User: The target is the bacterial large ribosomal subunit protein bL21.

Target sequence: MYAILNIGGKSYKISKDSEILVDLREAKEGEKLSFNTVTLFRDEKEIIVGTPYVDKIKVDAKVVDPLVKGEKQTVFKYKSKTNYRVKTGHRQKFTLIKITDIKAAKATAAAE

Starting nanobody binder, numbered sequentially along the chain: QVQLQESGGGLVQPGGSLRLSCSASGSDFSIYSMGWYRQALGKQRELVANIFSDGETAYIDSVKGRFTISRDNAKNMVYLQMNSLKPEDTAVYFCNAIDESYDYLGPDDFYWGQGTQVTVSS

The predicted pose of the binder on its target:
Amino acid sequence: MYAILNIGGKSYKISKDSEILVDLREAKEGEKLSFNTVTLFRDEKEIIVGTPYVDKIKVDAKVVDPLVKGEKQTVFKYKSKTNYRVKTGHRQKFTLIKITDIKAAKATAAAE
Amino acid sequence: QVQLQESGGGLVQPGGSLRLSCSASGSDFSIYSMGWYRQALGKQRELVANIFSDGETAYIDSVKGRFTISRDNAKNMVYLQMNSLKPEDTAVYFCNAIDESYDYLGPDDFYWGQGTQVTVSS
Repeated sequence: MYAILNIGGKSYKISKDSEILVDLREAKEGEKLSFNTVTLFRDEKEIIVGTPYVDKIKVDAKVVDPLVKGEKQTVFKYKSKTNYRVKTGHRQKFTLIKITDIKAAKATAAAE
Repeated sequence: QVQLQESGGGLVQPGGSLRLSCSASGSDFSIYSMGWYRQALGKQRELVANIFSDGETAYIDSVKGRFTISRDNAKNMVYLQMNSLKPEDTAVYFCNAIDESYDYLGPDDFYWGQGTQVTVSS
């Protein structure tokens, strides 16, 4: 299962528990974020294409590190189950977030 | 390093057909998800059709029954057959590739071609 998420005009291939660097944003460690900008969703049972967004899918995340200094966001993974690596190459400021859930937006609001 | 090159765009009358091609090089193409996106003037880029590494396909509703995505892994080619073209299909069409073997990818690992213009007008 994975989704394609658009944040700040940039696309990311994500799964639950992905850690990604996004452009610096005002946030504090542990802050919860929510995105509804999923353009493609696929799991074992269904494939959903957004026009431009898949309205029924919501992505929850939390801020892991609000400021990662001197590094351009490049998410780099090896062909292993959970291997994650932040690639360094530029002097930019980022916010590190962790994808905590990818789920139906209506169910999320109603269920809790 | 994956490199993508589109071809087959052009000017066509409403109801006409075009076939877009995308040549891929630089990697084992068989493990990639390949897609066609389009961007009309002043609009956000949108996914039109996708073909996954396992051969499954997905389309936006407005092109279902008119567009067909296919791939030939032996030739490293992806095609978009576009039939019954309408003026609203006018856009620059981009080939896209992402490596499905990674659990997650950032923007620098989304590969794009240069785009090919499709214009549908009377």

Advisor: All structures and outcomes here are computed rather than measured, with each change in binding reflecting how a structure prediction model rates that variant's interface.

User: What does p.Tyr104Glu do in the binder's CDR3?

Advisor: Predicted binding is improved. Tyr104 only grazes the target's Lys13, Ser18, Glu19 and Asn83, whereas glutamate hydrogen-bonds to Ser18 and rests against it and Tyr78. A flexible polar side chain may suit this spot better than a loosely placed ring. This design becomes the reference.

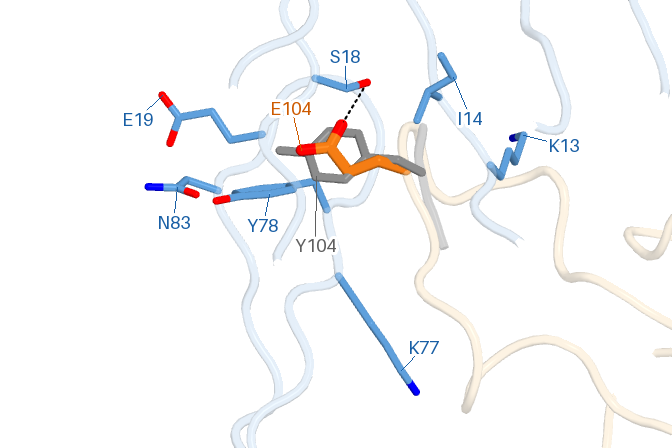
The site of p.Tyr104Glu, with the old side chain gray, the new one orange, and target residues including Lys13, Ser18 and Tyr78 blue. Throughout, dashed lines are the polar contacts of just the one model drawn; the discussion ignores those that don't recur across predictions.

User: How does p.Phe110Tyr, also in CDR3, compare?

Advisor: It is predicted to impair binding severely. Phe110 lies against the target's Ile4, Ser11, Tyr12 and Lys13, all strand residues, and with tyrosine the complex cannot be placed reliably. The site may lack room or a partner for the added hydroxyl. Phe110 stays.

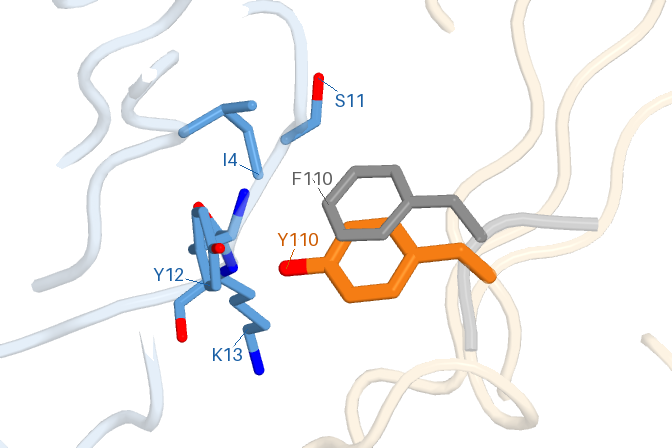
The p.Phe110Tyr variant overlaid on the reference pose, near target Ile4, Ser11, Tyr12 and Lys13.

User: What about p.Tyr102Lys together with p.Asp103Pro in CDR3?

Advisor: The calculation favors the pair. Lys102 keeps the backbone hydrogen bond to target Lys13 but gives up tyrosine's packing on Lys77, Tyr78, Lys79 and Tyr84. Asp103 bonds to the Tyr78 backbone and to Ser80, while proline merely skims Lys13, Ile14, Ser15 and Ser18. The binder's Ala58 also leaves target Ile47, and its Glu104 leaves Tyr78.

These losses do not explain the gain. Proline might steady the loop, but neither edit can be credited alone. Both enter the reference.

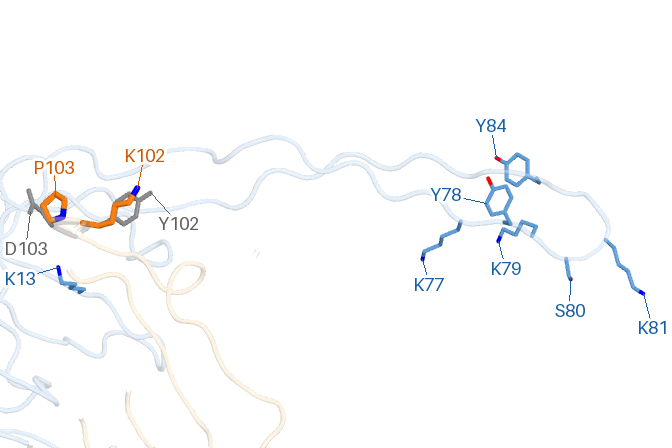
The sites of p.Tyr102Lys and p.Asp103Pro, with target Lys13, Tyr78, Ser80 and Tyr84.

User: What happens with p.Ser33Tyr in CDR1 plus p.Leu105Phe in CDR3?

Advisor: Predicted binding is sharply reduced. In the reference, Ser33 just brushes target Tyr2, while Leu105 packs against Lys13 and shares a backbone hydrogen bond with it. The variant yields no dependable arrangement. Either new ring could crowd the interface, and both edits are dropped.

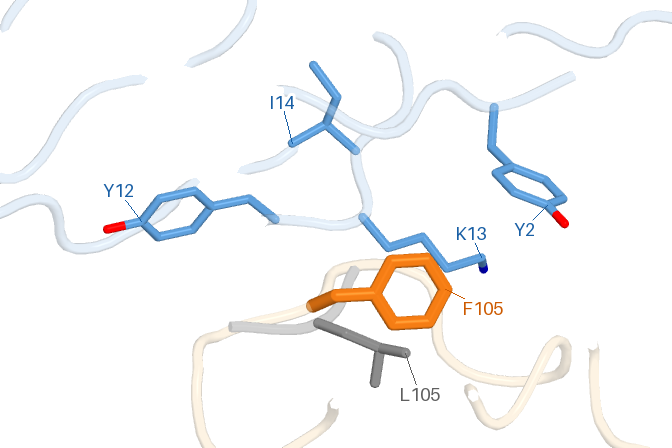
The p.Leu105Phe side chain overlaid on the reference pose, beside target Tyr12, Lys13 and Ile14.

User: And going back to tyrosine with p.Glu104Tyr?

Advisor: That is expected to hurt. Tyrosine trades the hydrogen bond and packing with target Ser18 for contact with Ile20, and the binder's Glu100 loses its hydrogen bond to target Tyr2. Glutamate thus leads in both loop sequences, perhaps through a better polar fit, and is retained.

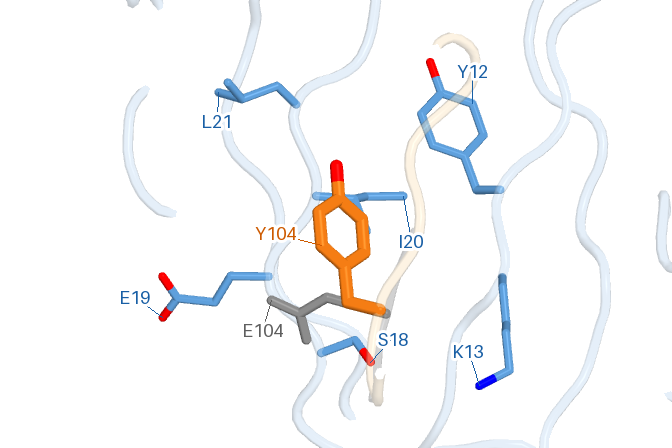
A close view of p.Glu104Tyr, with target Ser18, Glu19 and Ile20.

User: How does p.Pro107Thr in CDR3 fare?

Advisor: The calculation strongly disfavors it. Pro107 sits against the target's Lys10 and Tyr12, and the threonine variant has no trustworthy docking. Proline offers a nonpolar ring and restricts the backbone, so replacing it may cost both fit and loop shape. The reference stands.

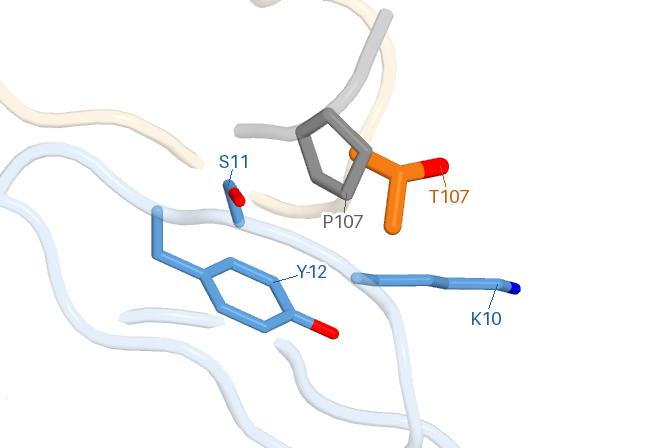
The site of p.Pro107Thr, beside target Lys10, Ser11 and Tyr12.

User: What comes of combining p.Glu104Phe and p.Leu105Trp?

Advisor: Together they are predicted to impair binding greatly. The model cannot settle on a complex that would replace the contacts of Glu104 with target Ser18 and of Leu105 with Lys13. Adjacent aromatic rings may be too bulky here, though their separate effects are unknown. Neither is kept.

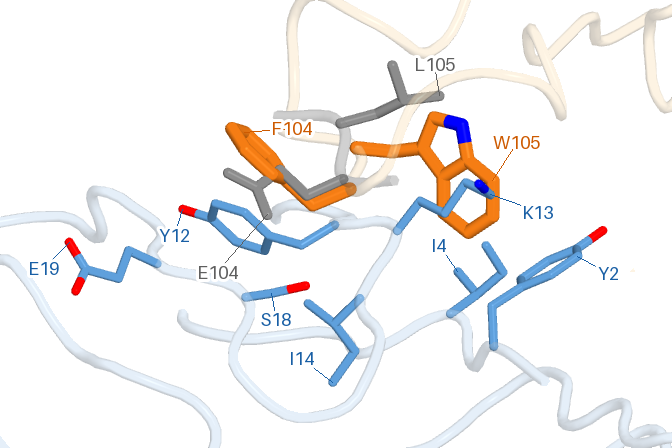
The p.Glu104Phe and p.Leu105Trp variant overlaid on the reference pose, near target Tyr12, Lys13 and Ser18.

User: What is the result of p.Pro107Glu?

Advisor: Predicted binding is reduced, though less than with threonine. Glutamate still touches target Lys10 and adds hydrogen bonds to the Ser11 backbone through its own backbone and side chain, but the packing on Tyr12 disappears. The new bonds apparently cannot make up for proline's ring and rigidity, so Pro107 remains.

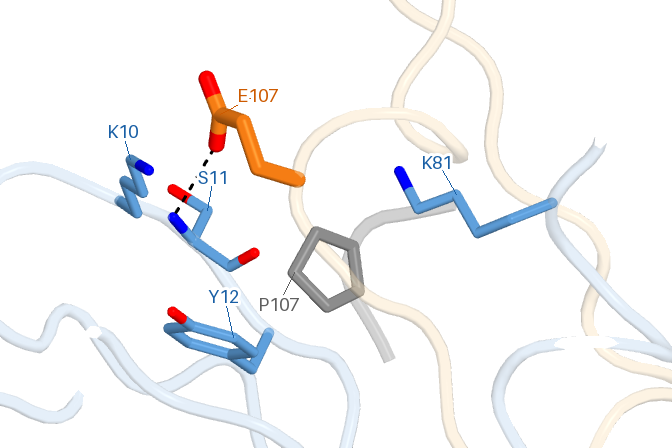
A close view of p.Pro107Glu, with target Lys10, Ser11 and Tyr12.

User: How about p.Glu100Tyr in CDR3?

Advisor: It is expected to hurt considerably. Glu100 hydrogen-bonds to target Tyr2, and with tyrosine in its place the binder's position becomes uncertain. A carboxylate is a good acceptor for a tyrosine hydroxyl, and a bulky ring probably cannot reproduce that geometry. Glu100 is kept.

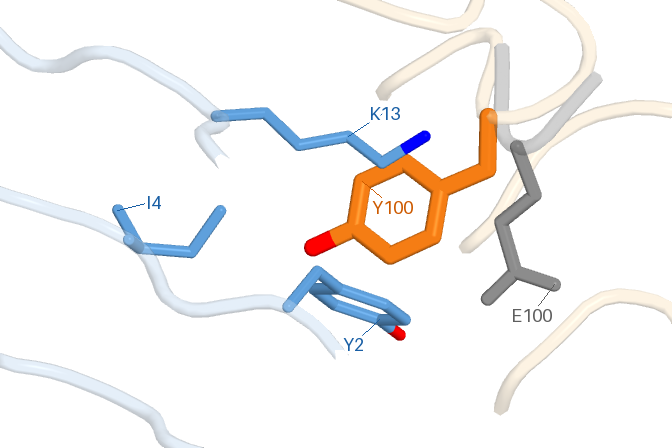
The site of p.Glu100Tyr, with target Tyr2, Ile4 and Lys13.

User: What does p.Leu105His do?

Advisor: Predicted binding is greatly reduced. Yet histidine preserves both the backbone hydrogen bond and the packing with target Lys13, and the binder's Ile98 gains contact with that lysine, so the contacts do not account for the drop. Leucine may simply match the hydrocarbon stretch of Lys13 better than a polar ring does. It stays in the reference.

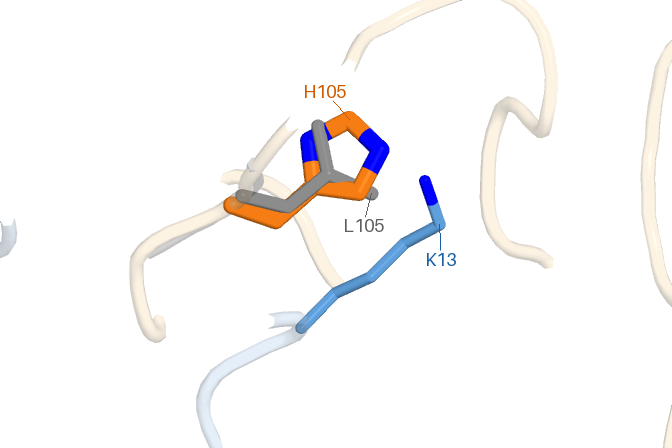
A close view of p.Leu105His against target Lys13.

User: And p.Phe110Gly?

Advisor: This edit is heavily disfavored by the calculation. Glycine removes the ring that covers target Ile4, Ser11, Tyr12 and Lys13, and no convincing complex emerges. Taken with the tyrosine result, this suggests a site that needs filling but is particular about what fills it. The reference is unchanged.

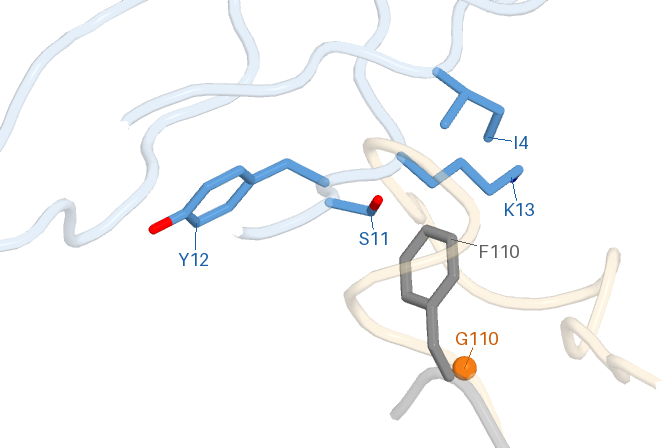
The p.Phe110Gly variant overlaid on the reference pose, with target Ile4, Ser11, Tyr12 and Lys13.

User: What follows from p.Glu56Asp in CDR2 with p.Phe110Trp?

Advisor: The combination is predicted to impair binding substantially. Asp56 forms a salt bridge with target Arg42, which Glu56 only leans on. Trp110 keeps Ile4, Ser11 and Tyr12 and bonds to the Ser11 backbone, but loses Lys13. The bond from binder Glu100 to target Tyr2 also goes. The larger ring may displace CDR3, although the aspartate could contribute too. Both edits are set aside.

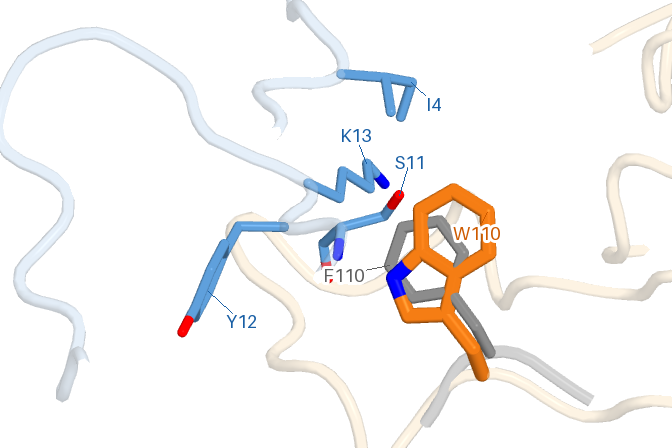
The site of p.Phe110Trp, with target Ile4, Ser11, Tyr12 and Lys13.

User: What does p.Ser33Tyr do by itself?

Advisor: Predicted binding is reduced by a wide margin. Where serine hardly reaches target Tyr2, tyrosine presses against Leu40, and the binder's Ala58 regains target Ile47. However, binder Leu47, Phe52 and Glu56 lose contact with target Leu40, Tyr2 and Arg42, respectively. The ring seems to wedge its neighbors away, so Ser33 stays. This edit could also be enough to explain the result of its pairing with p.Leu105Phe.

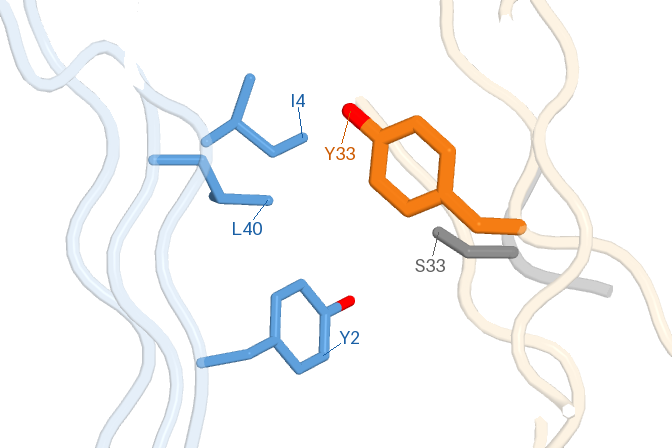
A close view of p.Ser33Tyr, with target Tyr2, Ile4 and Leu40.

User: How do p.Glu56Gln and p.Lys102Thr fare together?

Advisor: They are expected to hurt. Residue 56 shifts from target Arg42 to Ile47. Thr102 retains the backbone hydrogen bond to target Lys13, and the binder's Asp99 adds another. Removing a negative charge near Arg42 could be the cost, but the effect of threonine cannot be separated from it. Neither edit is adopted.

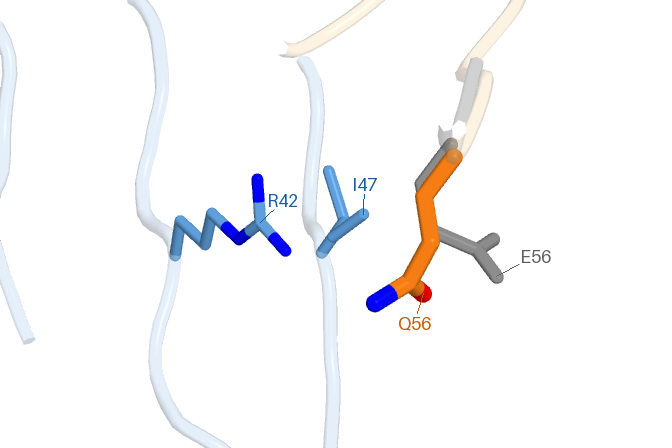
The site of p.Glu56Gln, with target Arg42 and Ile47.

User: What about p.Gly106His in CDR3?

Advisor: It is predicted to improve binding. Glycine scarcely meets target Ser11 and Tyr12, whereas histidine nestles against Tyr12, Ile20 and Leu21 and hydrogen-bonds to the Leu21 backbone. Its ring appears to fill unused space while supplying a polar partner, outweighing the lost hydrogen bond between binder Glu104 and target Ser18. The reference now includes His106.

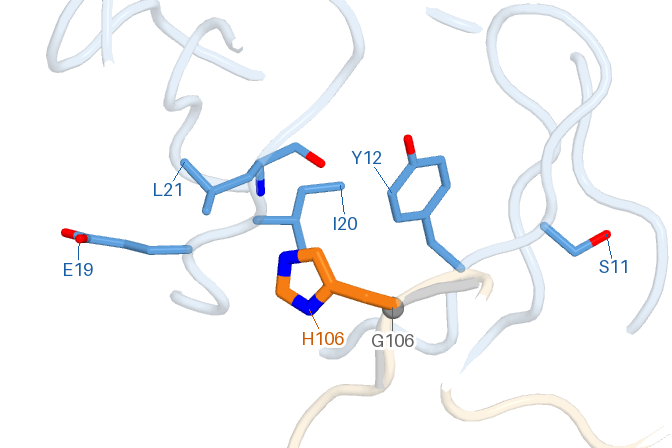
A close view of p.Gly106His, with target Tyr12, Ile20 and Leu21.

User: What happens with p.Leu105Asp plus p.Phe110His?

Advisor: The calculation disfavors this pair strongly. Leu105 and Phe110 both pack against target Lys13, with Phe110 also covering Ile4, Ser11 and Tyr12, and the variant has no reliable placement. Aspartate might seem a natural partner for lysine, but making both side chains polar probably sacrifices nonpolar packing. The loss cannot be assigned to either edit, and neither is carried forward.

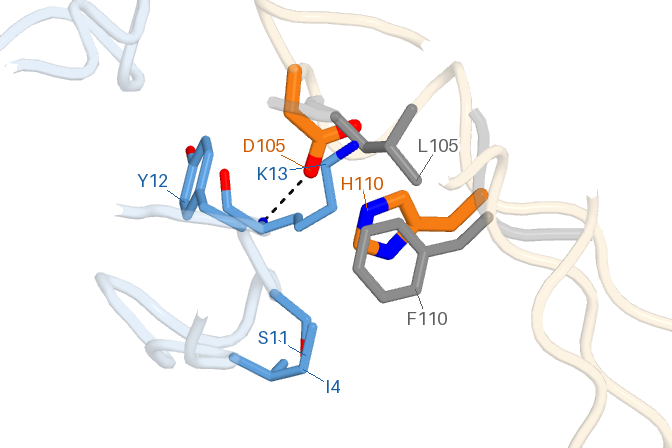
The sites of p.Leu105Asp and p.Phe110His, with target Ile4, Ser11, Tyr12 and Lys13.

User: Which design is best overall?

Advisor: It is the reference carrying p.Tyr102Lys, p.Asp103Pro, p.Tyr104Glu and p.Gly106His, all in CDR3. Its predicted binding is much improved over the start, and its interface is modelled with confidence.

Final sequence: QVQLQESGGGLVQPGGSLRLSCSASGSDFSIYSMGWYRQALGKQRELVANIFSDGETAYIDSVKGRFTISRDNAKNMVYLQMNSLKPEDTAVYFCNAIDESKPELHPDDFYWGQGTQVTVSS

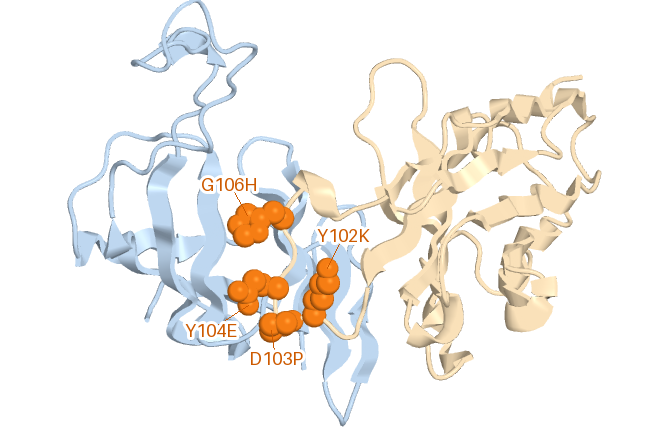
The whole final complex, with the target pale blue, the binder pale orange, and side chains that differ from the start as orange spheres.

User: What does this target want from a binder?

Advisor: The predictions favor a CDR3 fitted along the target's strand from Lys10 to Lys13. Binder residues 100, 102 and 105 make backbone hydrogen bonds with Lys13, while nonpolar Leu105, Pro107 and Phe110 pack along that strand. Glutamate is preferred at 100, where it bonds to target Tyr2, and at 104, beside target Ser18 and Ile20. Histidine at 106 adds packing and a bond to the target's Leu21 backbone. Lys102 and Pro103 are supported only as a pair.

On the adjoining patch, the binder's Leu47 and Phe52 provide hydrophobic cover around target Leu40, and its Ile60 meets Thr51. Acidic Asp54 forms a salt bridge with target Arg42, with Glu56 alongside. Of these, only position 56 is varied, and never alone.

The predictions argue against a large ring at binder position 33, tyrosine at 100 or 104, histidine at 105, and replacing Pro107 or Phe110. An added hydrogen bond or salt bridge is not expected to be enough when existing packing is lost.